Student: What surface does the binder cover on this target, a palmitoyl-protein hydrolase?

Tutor: A patch of mostly loops and short strands, with several methionines and leucines. The structures and the effects of swaps are all computed, from a model's assessment of the interface, and none is measured.

Student: Here is the target: MLPVVIFLHGLGDTGHSWADALSSIRLPYVKYICPHAPRIPVTLNMKMVMPSWFDLMGLSPDAPEDENGIKKAAENIKAVIDHEVKNGIPANRIILAGFSQGGALSLYTALTCSHQLAGIVALSCWLPLHRTFPQAASNGVNKDIAILQCHGEMDPMIPVRFGALTAEKLKGVVNPSRIQFRTYPRMMHNSCPQEMMAVKDFIEKVLPRI

And the starting antibody Fv: VH: QVQLQQSGAELVRPGTSVKISCKASGYPFASSAMGWVKQRPGHGLEWIGDILPYNAFFNYNEKFKGKATLTADTSSSTAYMQLSSLTSEDSAVYFCATGYGSGMYWGQGTTLTVSS VL: DIQMTQSSSSFSVSLGDRTTITCKASEDIGDHVAWFQQKPGNAPRLLISGGNTLQTGVPSRFSGSGSGKDYTLSITSLQTEDVATYYCQQLHGPSKTFGGGTKLEIK

A model of the two together, with the target as the first chain:
């Protein structure tokens, strides 16, 4: 069975939105799964109904958070992981990855789930419910998990400082030597070739061909 | 501070198209939905649709599908609404609006007059 | 589409009175209701969001209540600056439908 990368898209995107970026770094021995977020009203955007994993009330470290929505979304992603494991994919051959809101959900899900995953790719995002950590991860099995965290220094939506605060918080949740936090000086809330190459290199290291 | 500055009044012929702009400043334009509202005398307020400028995701009120086209240019922080196949029923004041934080902010309105 | 009905198009009221404006939804919309005030020549002003959350800078004499399909905006001591048209709006579905409006006039 092929190892798996599960990629969670950002707000208002679909599972197809990252197809070009993912194809540019695609490894032929890896299966890529891009789930679709449900369409929900988003408070930050005047209750506009759009693909969103959970509600957003703000994008700062002190903003209120949709705790119930985040936990429910995490259970839905855990069900996607469970499905792959039941179909014969070892959990330690699964990377959970995402961009923006999807990256936030990837971090929360991996740190609170019962499957020992291969790694996390967290792009331009934050740790949701950060005040509940490390306790939220106390029953988790991913305290030694590899994490690649990437962020644009010019990101106007999620300031790189929020990414840096997330990286510091994660040092108290998982083995700090397993965390990479990379920033890109001219990148905004998007991607760049250097970031995509770093993601590809991470996937190759964490999901080696066997 | 949040500011929405709309383009000026338009006087146009039936059957033509018009494009109304809404230039935004003072908040993160790309991540905040921009909505559009129509107000005709005696008809109250009608929500036309909204757009998320970051990825151009949009919702339209079904009544305005085919009539209104919403776009956004994140490089200029400007949202646009194009109205097509204009009739006298399209004569109205049109507002852009955005929600940021706990507040809601409105443009000054653009008066459209469709007259033969 | 979810319809919002404001059964009265206008009221004549006296200064200092308590006034209520009603709005009925065609289906249960929970707390996904906003209330707006509009004076002639101006853009609408958000007064109440989430059914009962008063916006910054809106006087405390305004309040919102209701659930299910039936919603009210209350003004407990009418002032001259409260003479305006008031709209409800549903934010439950994507059409974000407004009510037809209720104009308050002074007796």
């Amino acid at each position: 069975m092929l190892p798996v990368v599960i990629f969670l898209h950002g707000l208002g995107d679909t599972g197809h939105s990252w197809a070009d970026a993912l194809s540019s770094i695609r490894l032929p021995y890896v299966k890529y799964i891009c789930p679709h977020a449900p369409r929900i009203p988003v408070t930050l955007n005047m209750k506009m109904v759009m693909p969103s994993w959970f509600d957003l009330m703000g994008l700062s470290p002190d903003a209120p958070e949709d705790e119930n929505g985040i936990k429910k979304a995490a259970e839905n992603i855990k069900a996607v992981i469970d499905h792959e494991v039941k179909n014969g994919i070892p959990a330690n051959r699964i990377i959970l990855a995402g961009f923006s809101q999807g990256g936030a959900l990837s971090l929360y899900t991996a740190l609170t789930c019962s499957h020992q995953l291969a790694g996390i790719v967290a792009l331009s995002c934050w740790l949701p419910l950060h005040r509940t950590f490390p306790q939220a991860a106390s029953n988790g099995v991913n305290k030694d998990i590899a994490i690649l965290q990437c962020h644009g220094e010019m990101d106007p939506m999620i300031p790189v400082r929020f990414g840096a605060l997330t990286a510091e918080k994660l040092k108290g949740v998982v083995n700090p030597s397993r965390i990479q936090f990379r920033t890109y000086p001219r990148m905004m809330h998007n991607s760049c070739p250097q970031e995509m190459m770093a993601v590809k290199d991470f996937i190759e290291k964490v999901l080696p061909r066997i | 501070q949040v500011q929405l500055q709309q383009s000026g009044a338009e006087l146009v012929r039936p059957g033509t198209s018009v494009k109304i702009s809404c230039k935004a400043s003072g908040y993160p334009f790309a991540s905040s939905a921009m909505g559009w509202v129509k107000q005709r005398p005696g008809h109250g307020l009608e929500w036309i649709g909204d757009i998320l400028p970051y990825n151009a995701f949009f919702n339209y009120n079904e009544k305005f599908k085919g009539k209104a086209t919403l776009t956004a240019d994140t490089s200029s922080s400007t949202a646009y609404m194009q109205l097509s196949s204009l009739t006298s029923e399209d004569s109205a004041v049109y507002f852009c609006a955005t929600g940021y934080g706990s507040g809601m902010y409105w443009g000054q309105g653009t008066t459209l007059t469709v007259s033969s | 589409d979810i319809q919002m009905t404001q059964s009265s198009s206008s009221f004549s009221v006296s200064l200092g009175d308590r006034t209520t404006i009603t709005c009925k939804a065609s289906e249960d919309i929970g707390d996904h209701v906003a209330w707006f005030q509009q004076k002639p020549g101006n853009a609408p002003r958000l007064l109440i969001s989430g059914g009962n959350t008063l916006q910054t800078g809106v006087p405390s004499r305004f309040s919102g209540s209701g659930s299910g399909k039936d919603y009210t905006l209350s003004i407990t001591s009418l002032q001259t600056e409260d003479v305006a048209t008031y709209y409800c709006q549903q934010l439950h579905g994507p059409s974000k439908t407004f009510g037809g409006g209720t104009k308050l006039e002074i007796k």

Each chain is numbered sequentially, without an antibody numbering scheme. What does heavy-chain G99P in CDR-H3 do?

Tutor: This candidate is predicted to bind far better, and becomes the template. The starting design has no reliable pose, whereas Pro99 now rests against target Met48. Proline restricts a backbone that glycine leaves flexible, so it may hold the loop in a useful shape.

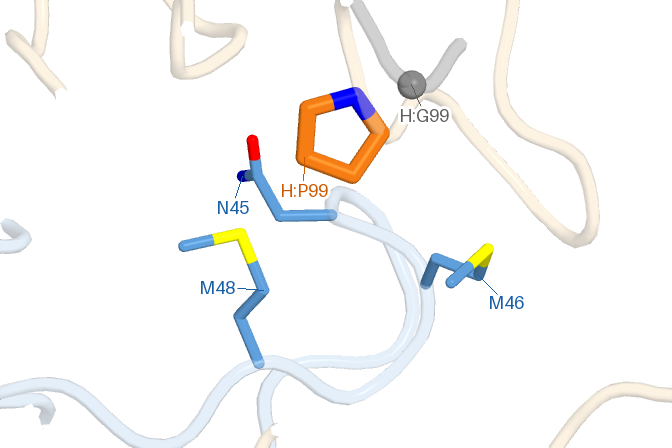
Heavy-chain G99P near target Asn45, Met46 and Met48, with the old binder laid onto the new pose, the old side chain gray, the new orange and target residues blue. Only one of the repeated predictions is pictured each time, with dashes for its possible hydrogen bonds; some don't hold up in repeat predictions, and the text doesn't count them.

Student: And heavy-chain N55R, in CDR-H2?

Tutor: Predicted binding is about the same, so the template stays. Asn55 hydrogen-bonds to the backbone of target Leu11. The longer arginine instead reaches the backbone of target Ser17 and lies against Trp18, apparently an even trade.

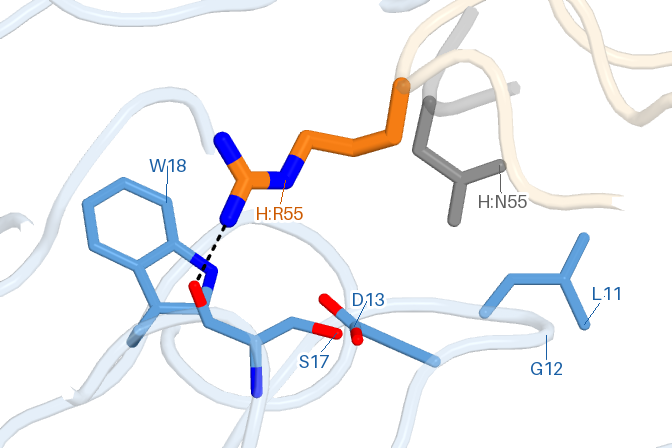
Heavy-chain N55R with target Leu11, Gly12, Asp13, Ser17 and Trp18.

Student: What about heavy-chain S31F, in CDR-H1?

Tutor: It is predicted to bind worse. Ser31 touches target Met157 and makes a backbone hydrogen bond to target Asn45. Phenylalanine keeps both and adds target Leu44, Leu59 and His189, while heavy-chain Pro28 and Leu52 also gain contacts. But heavy-chain Tyr54 loses its contact with target Met157, so the ring may be crowding a useful neighbor.

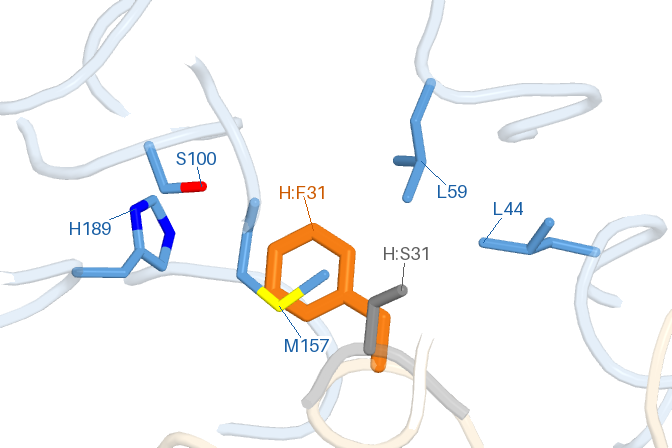
Heavy-chain S31F with target Leu44, Leu59, Ser100, Met157 and His189.

Student: And heavy-chain S31N?

Tutor: The prediction is much weaker binding. Serine's contacts with target Asn45 and Met157 give way to an uncertain pose. Both replacements are larger than serine, which suggests limited room.

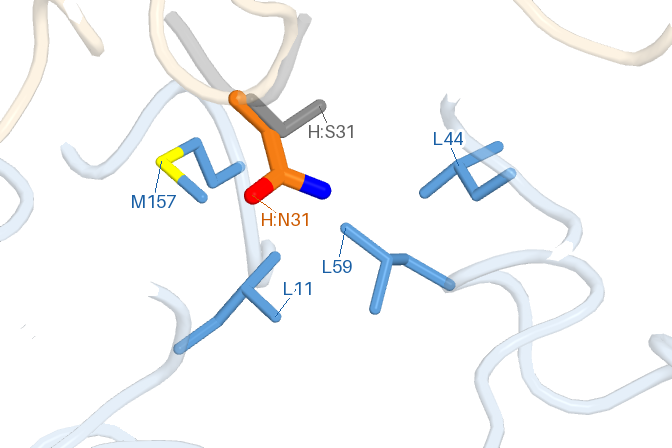
Heavy-chain S31N with target Leu11, Leu44, Leu59 and Met157.

Student: How does heavy-chain F57I in CDR-H2 fare?

Tutor: It is predicted to bind more tightly, and joins Pro99 in the template. Phe57 lies against target Gly12 and Thr14, and isoleucine against Gly12 and Asp13. A compact, branched side chain may suit this loop better than a ring, though the contacts alone don't settle why.

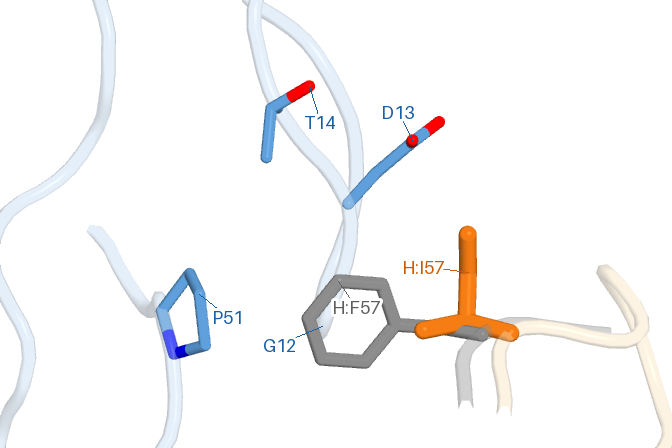
Heavy-chain F57I with target Gly12, Asp13, Thr14 and Pro51.

Student: What happens with heavy-chain Y54F, in the same CDR?

Tutor: That swap is predicted to destabilize the complex greatly. Tyr54 hydrogen-bonds to the backbone of target Leu11 and nestles among Leu11, Phe99, Met157 and His189. Phenylalanine, lacking the hydroxyl, keeps the last three contacts but loses Leu11 entirely. The hydrogen bonds from heavy-chain Ser31 and Asn55 also go, so the hydroxyl probably anchors the area.

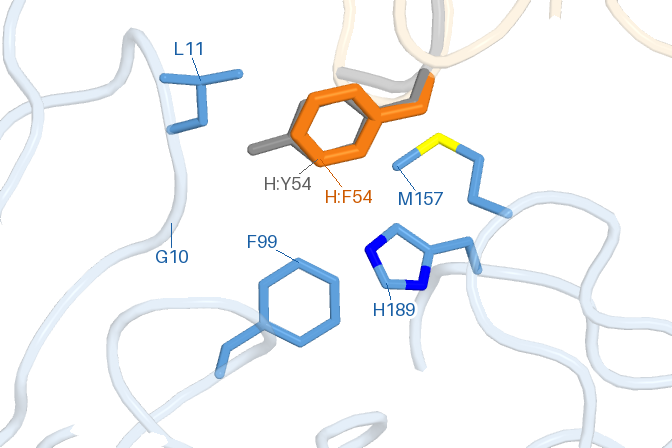
Heavy-chain Y54F with target Gly10, Leu11, Phe99, Met157 and His189.

Student: And heavy-chain S32H, in CDR-H1?

Tutor: This one is predicted to stabilize the complex, and is carried forward. Ser32 only grazes target Asn45. Histidine, with a ring that can both pack and hydrogen-bond, lies against target Leu44 and bonds to its backbone. Heavy-chain Tyr100 loses its contact with that leucine, but heavy-chain Pro99 gains target Asn45 and Met46.

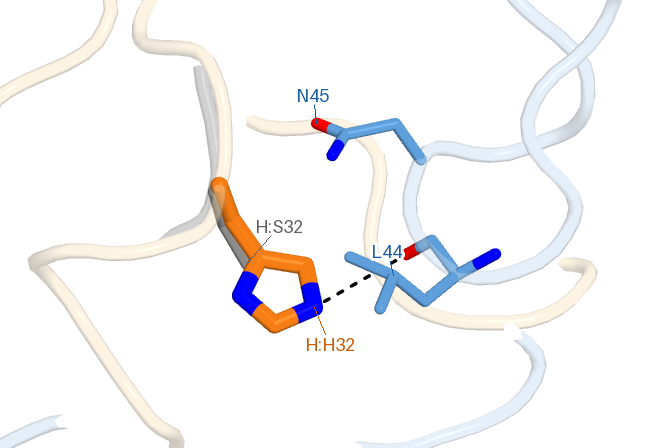
Heavy-chain S32H with target Leu44 and Asn45.

Student: What does heavy-chain P28L do in that loop?

Tutor: The candidate is predicted to bind far more weakly, with no dependable pose. Pro28 has no consistent contact with the target in this template, so contacts don't explain the loss. Perhaps proline helps shape CDR-H1.

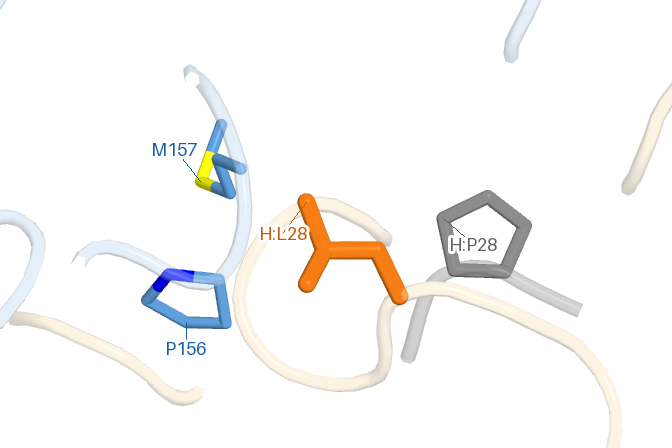
Heavy-chain P28L, laid onto the earlier design's pose, with target Pro156 and Met157.

Student: How about heavy-chain S31F on the current template?

Tutor: Here it is predicted to bind far worse. Ser31 still holds target Asn45 and Met157, but with phenylalanine the antibody cannot be placed confidently. That again fits a shortage of room.

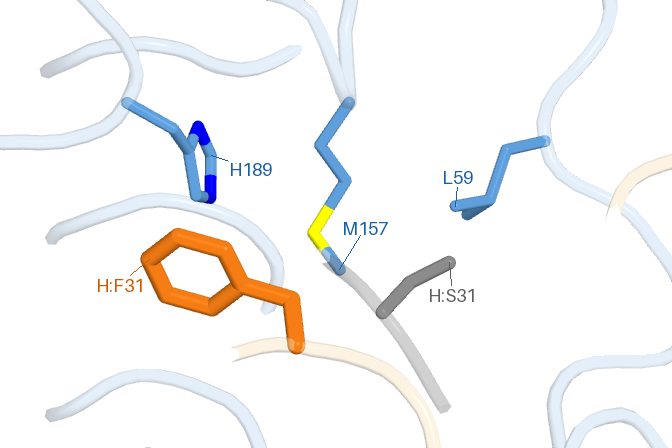
Heavy-chain S31F with target Leu59, Met157 and His189.

Student: And heavy-chain I57L?

Tutor: Weaker binding is predicted, so isoleucine stays. In this template Ile57 just brushes target Gly12, Asp13 and Ser17, while leucine packs against Gly12. That closer contact doesn't account for the result. Isoleucine's branching near the backbone, which leucine and phenylalanine both lack, may matter.

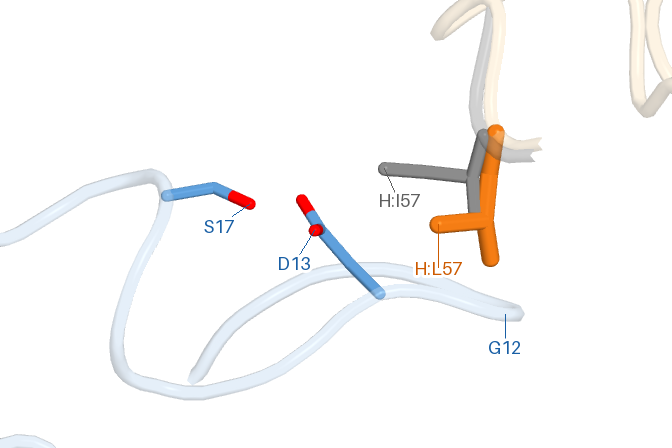
Heavy-chain I57L with target Gly12, Asp13 and Ser17.

Student: What about heavy-chain Y54F with His32 in place?

Tutor: Again it is predicted to bind much more weakly. The ring keeps target Phe99, Met157 and His189 but loses both the hydrogen bond and the packing with Leu11. Heavy-chain Ile57 settles against target Gly12, apparently without compensating. The same loss in two templates points to the hydroxyl.

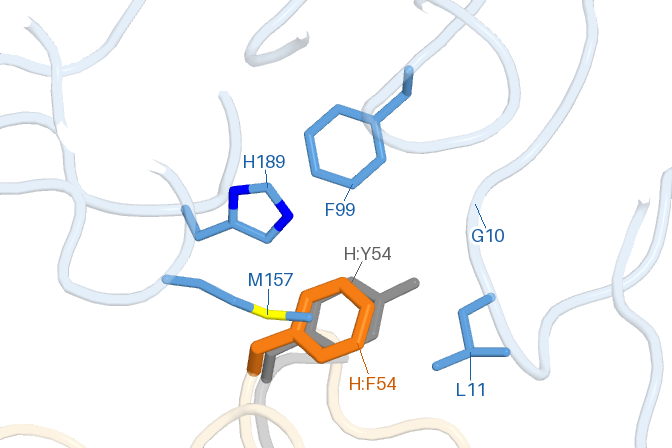
Heavy-chain Y54F with target Gly10, Leu11, Phe99, Met157 and His189.

Student: What does light-chain L91F do, in CDR-L3?

Tutor: It is predicted to destabilize the complex severely. Leu91 sits against target Met48 and forms a backbone-to-backbone hydrogen bond with target Val49. With phenylalanine no trustworthy pose emerges, possibly because the ring keeps the two backbones apart.

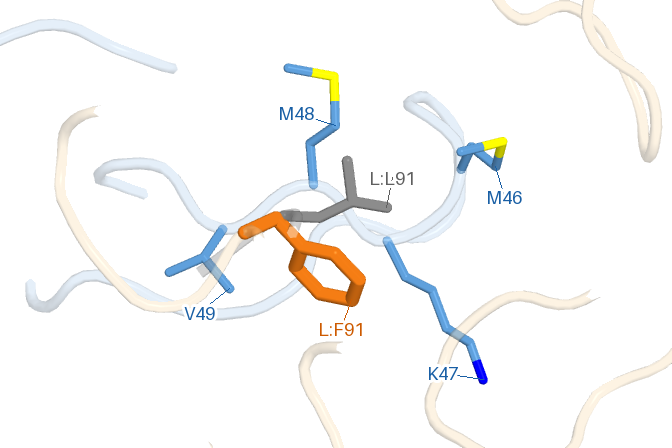
Light-chain L91F, laid onto the earlier design's pose, with target Met46, Lys47, Met48 and Val49.

Student: And light-chain G93S?

Tutor: The model predicts worse binding. Glycine and serine both only skim target Arg39, so the contacts offer no explanation. The loop may need a backbone bend that comes more easily to glycine.

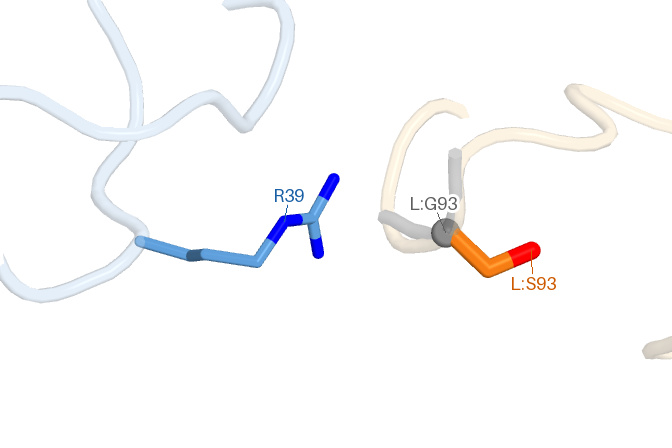
Light-chain G93S with target Arg39.

Student: What about heavy-chain L52H, in CDR-H2?

Tutor: That candidate is predicted to bind far worse. Leu52 makes a hydrophobic contact with target Leu11, and with histidine the pose becomes uncertain. A flat, polar ring probably fits poorly there.

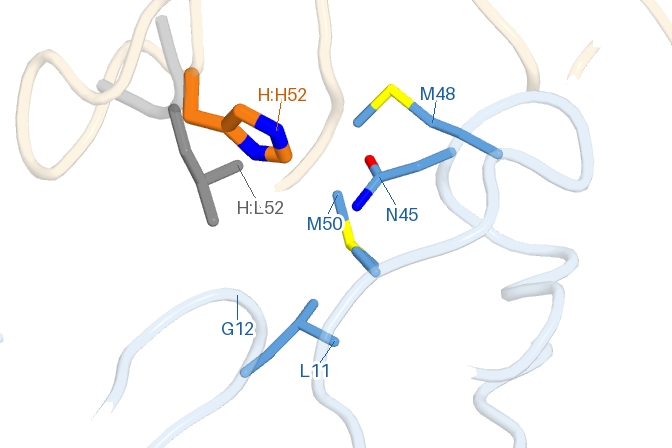
Heavy-chain L52H with target Leu11, Gly12, Asn45, Met48 and Met50.

Student: Which design comes out best overall?

Tutor: The template carrying heavy-chain S32H + F57I + G99P. It has a confident pose and is predicted to bind far better than the start.

Its sequence is: VH: QVQLQQSGAELVRPGTSVKISCKASGYPFASHAMGWVKQRPGHGLEWIGDILPYNAIFNYNEKFKGKATLTADTSSSTAYMQLSSLTSEDSAVYFCATPYGSGMYWGQGTTLTVSS VL: DIQMTQSSSSFSVSLGDRTTITCKASEDIGDHVAWFQQKPGNAPRLLISGGNTLQTGVPSRFSGSGSGKDYTLSITSLQTEDVATYYCQQLHGPSKTFGGGTKLEIK

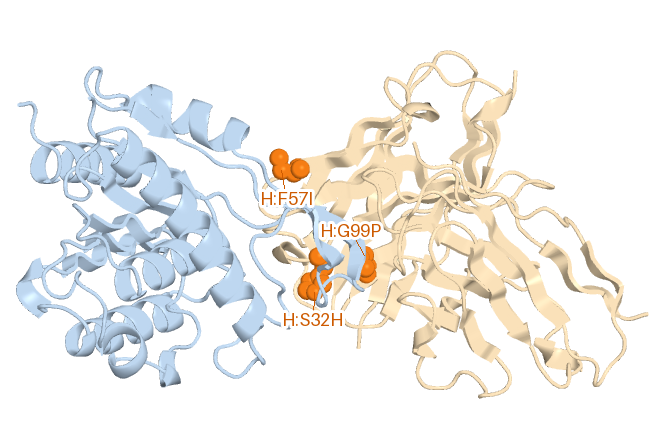
The whole final complex, with the target pale blue, the binder pale orange and side chains that differ from the start as orange spheres.

Student: So what does this target want from a binder?

Tutor: The predictions favor hydrogen bonds to its backbone, surrounded by snug hydrophobic packing. Along target Leu44 to Val49, that means heavy-chain His32 for both packing and bonding, a rigid heavy-chain Pro99 and an aliphatic light-chain Leu91. The backbones of heavy-chain Ser31, Ala33 and Gly101 add hydrogen bonds, while heavy-chain Met104 and light-chain Leu46 cover target Met46.

Around target Leu11, they favor hydrophobic Leu52 and Tyr54 with its hydroxyl, both on the heavy chain. Nearby, heavy-chain position 57 does best with isoleucine, and 55 accepts asparagine or arginine.

They disfavor enlarging heavy-chain Ser31, putting rings at heavy-chain 52 or light-chain 91, and replacing heavy-chain Pro28 or light-chain Gly93, which may shape their loops despite hardly meeting the target.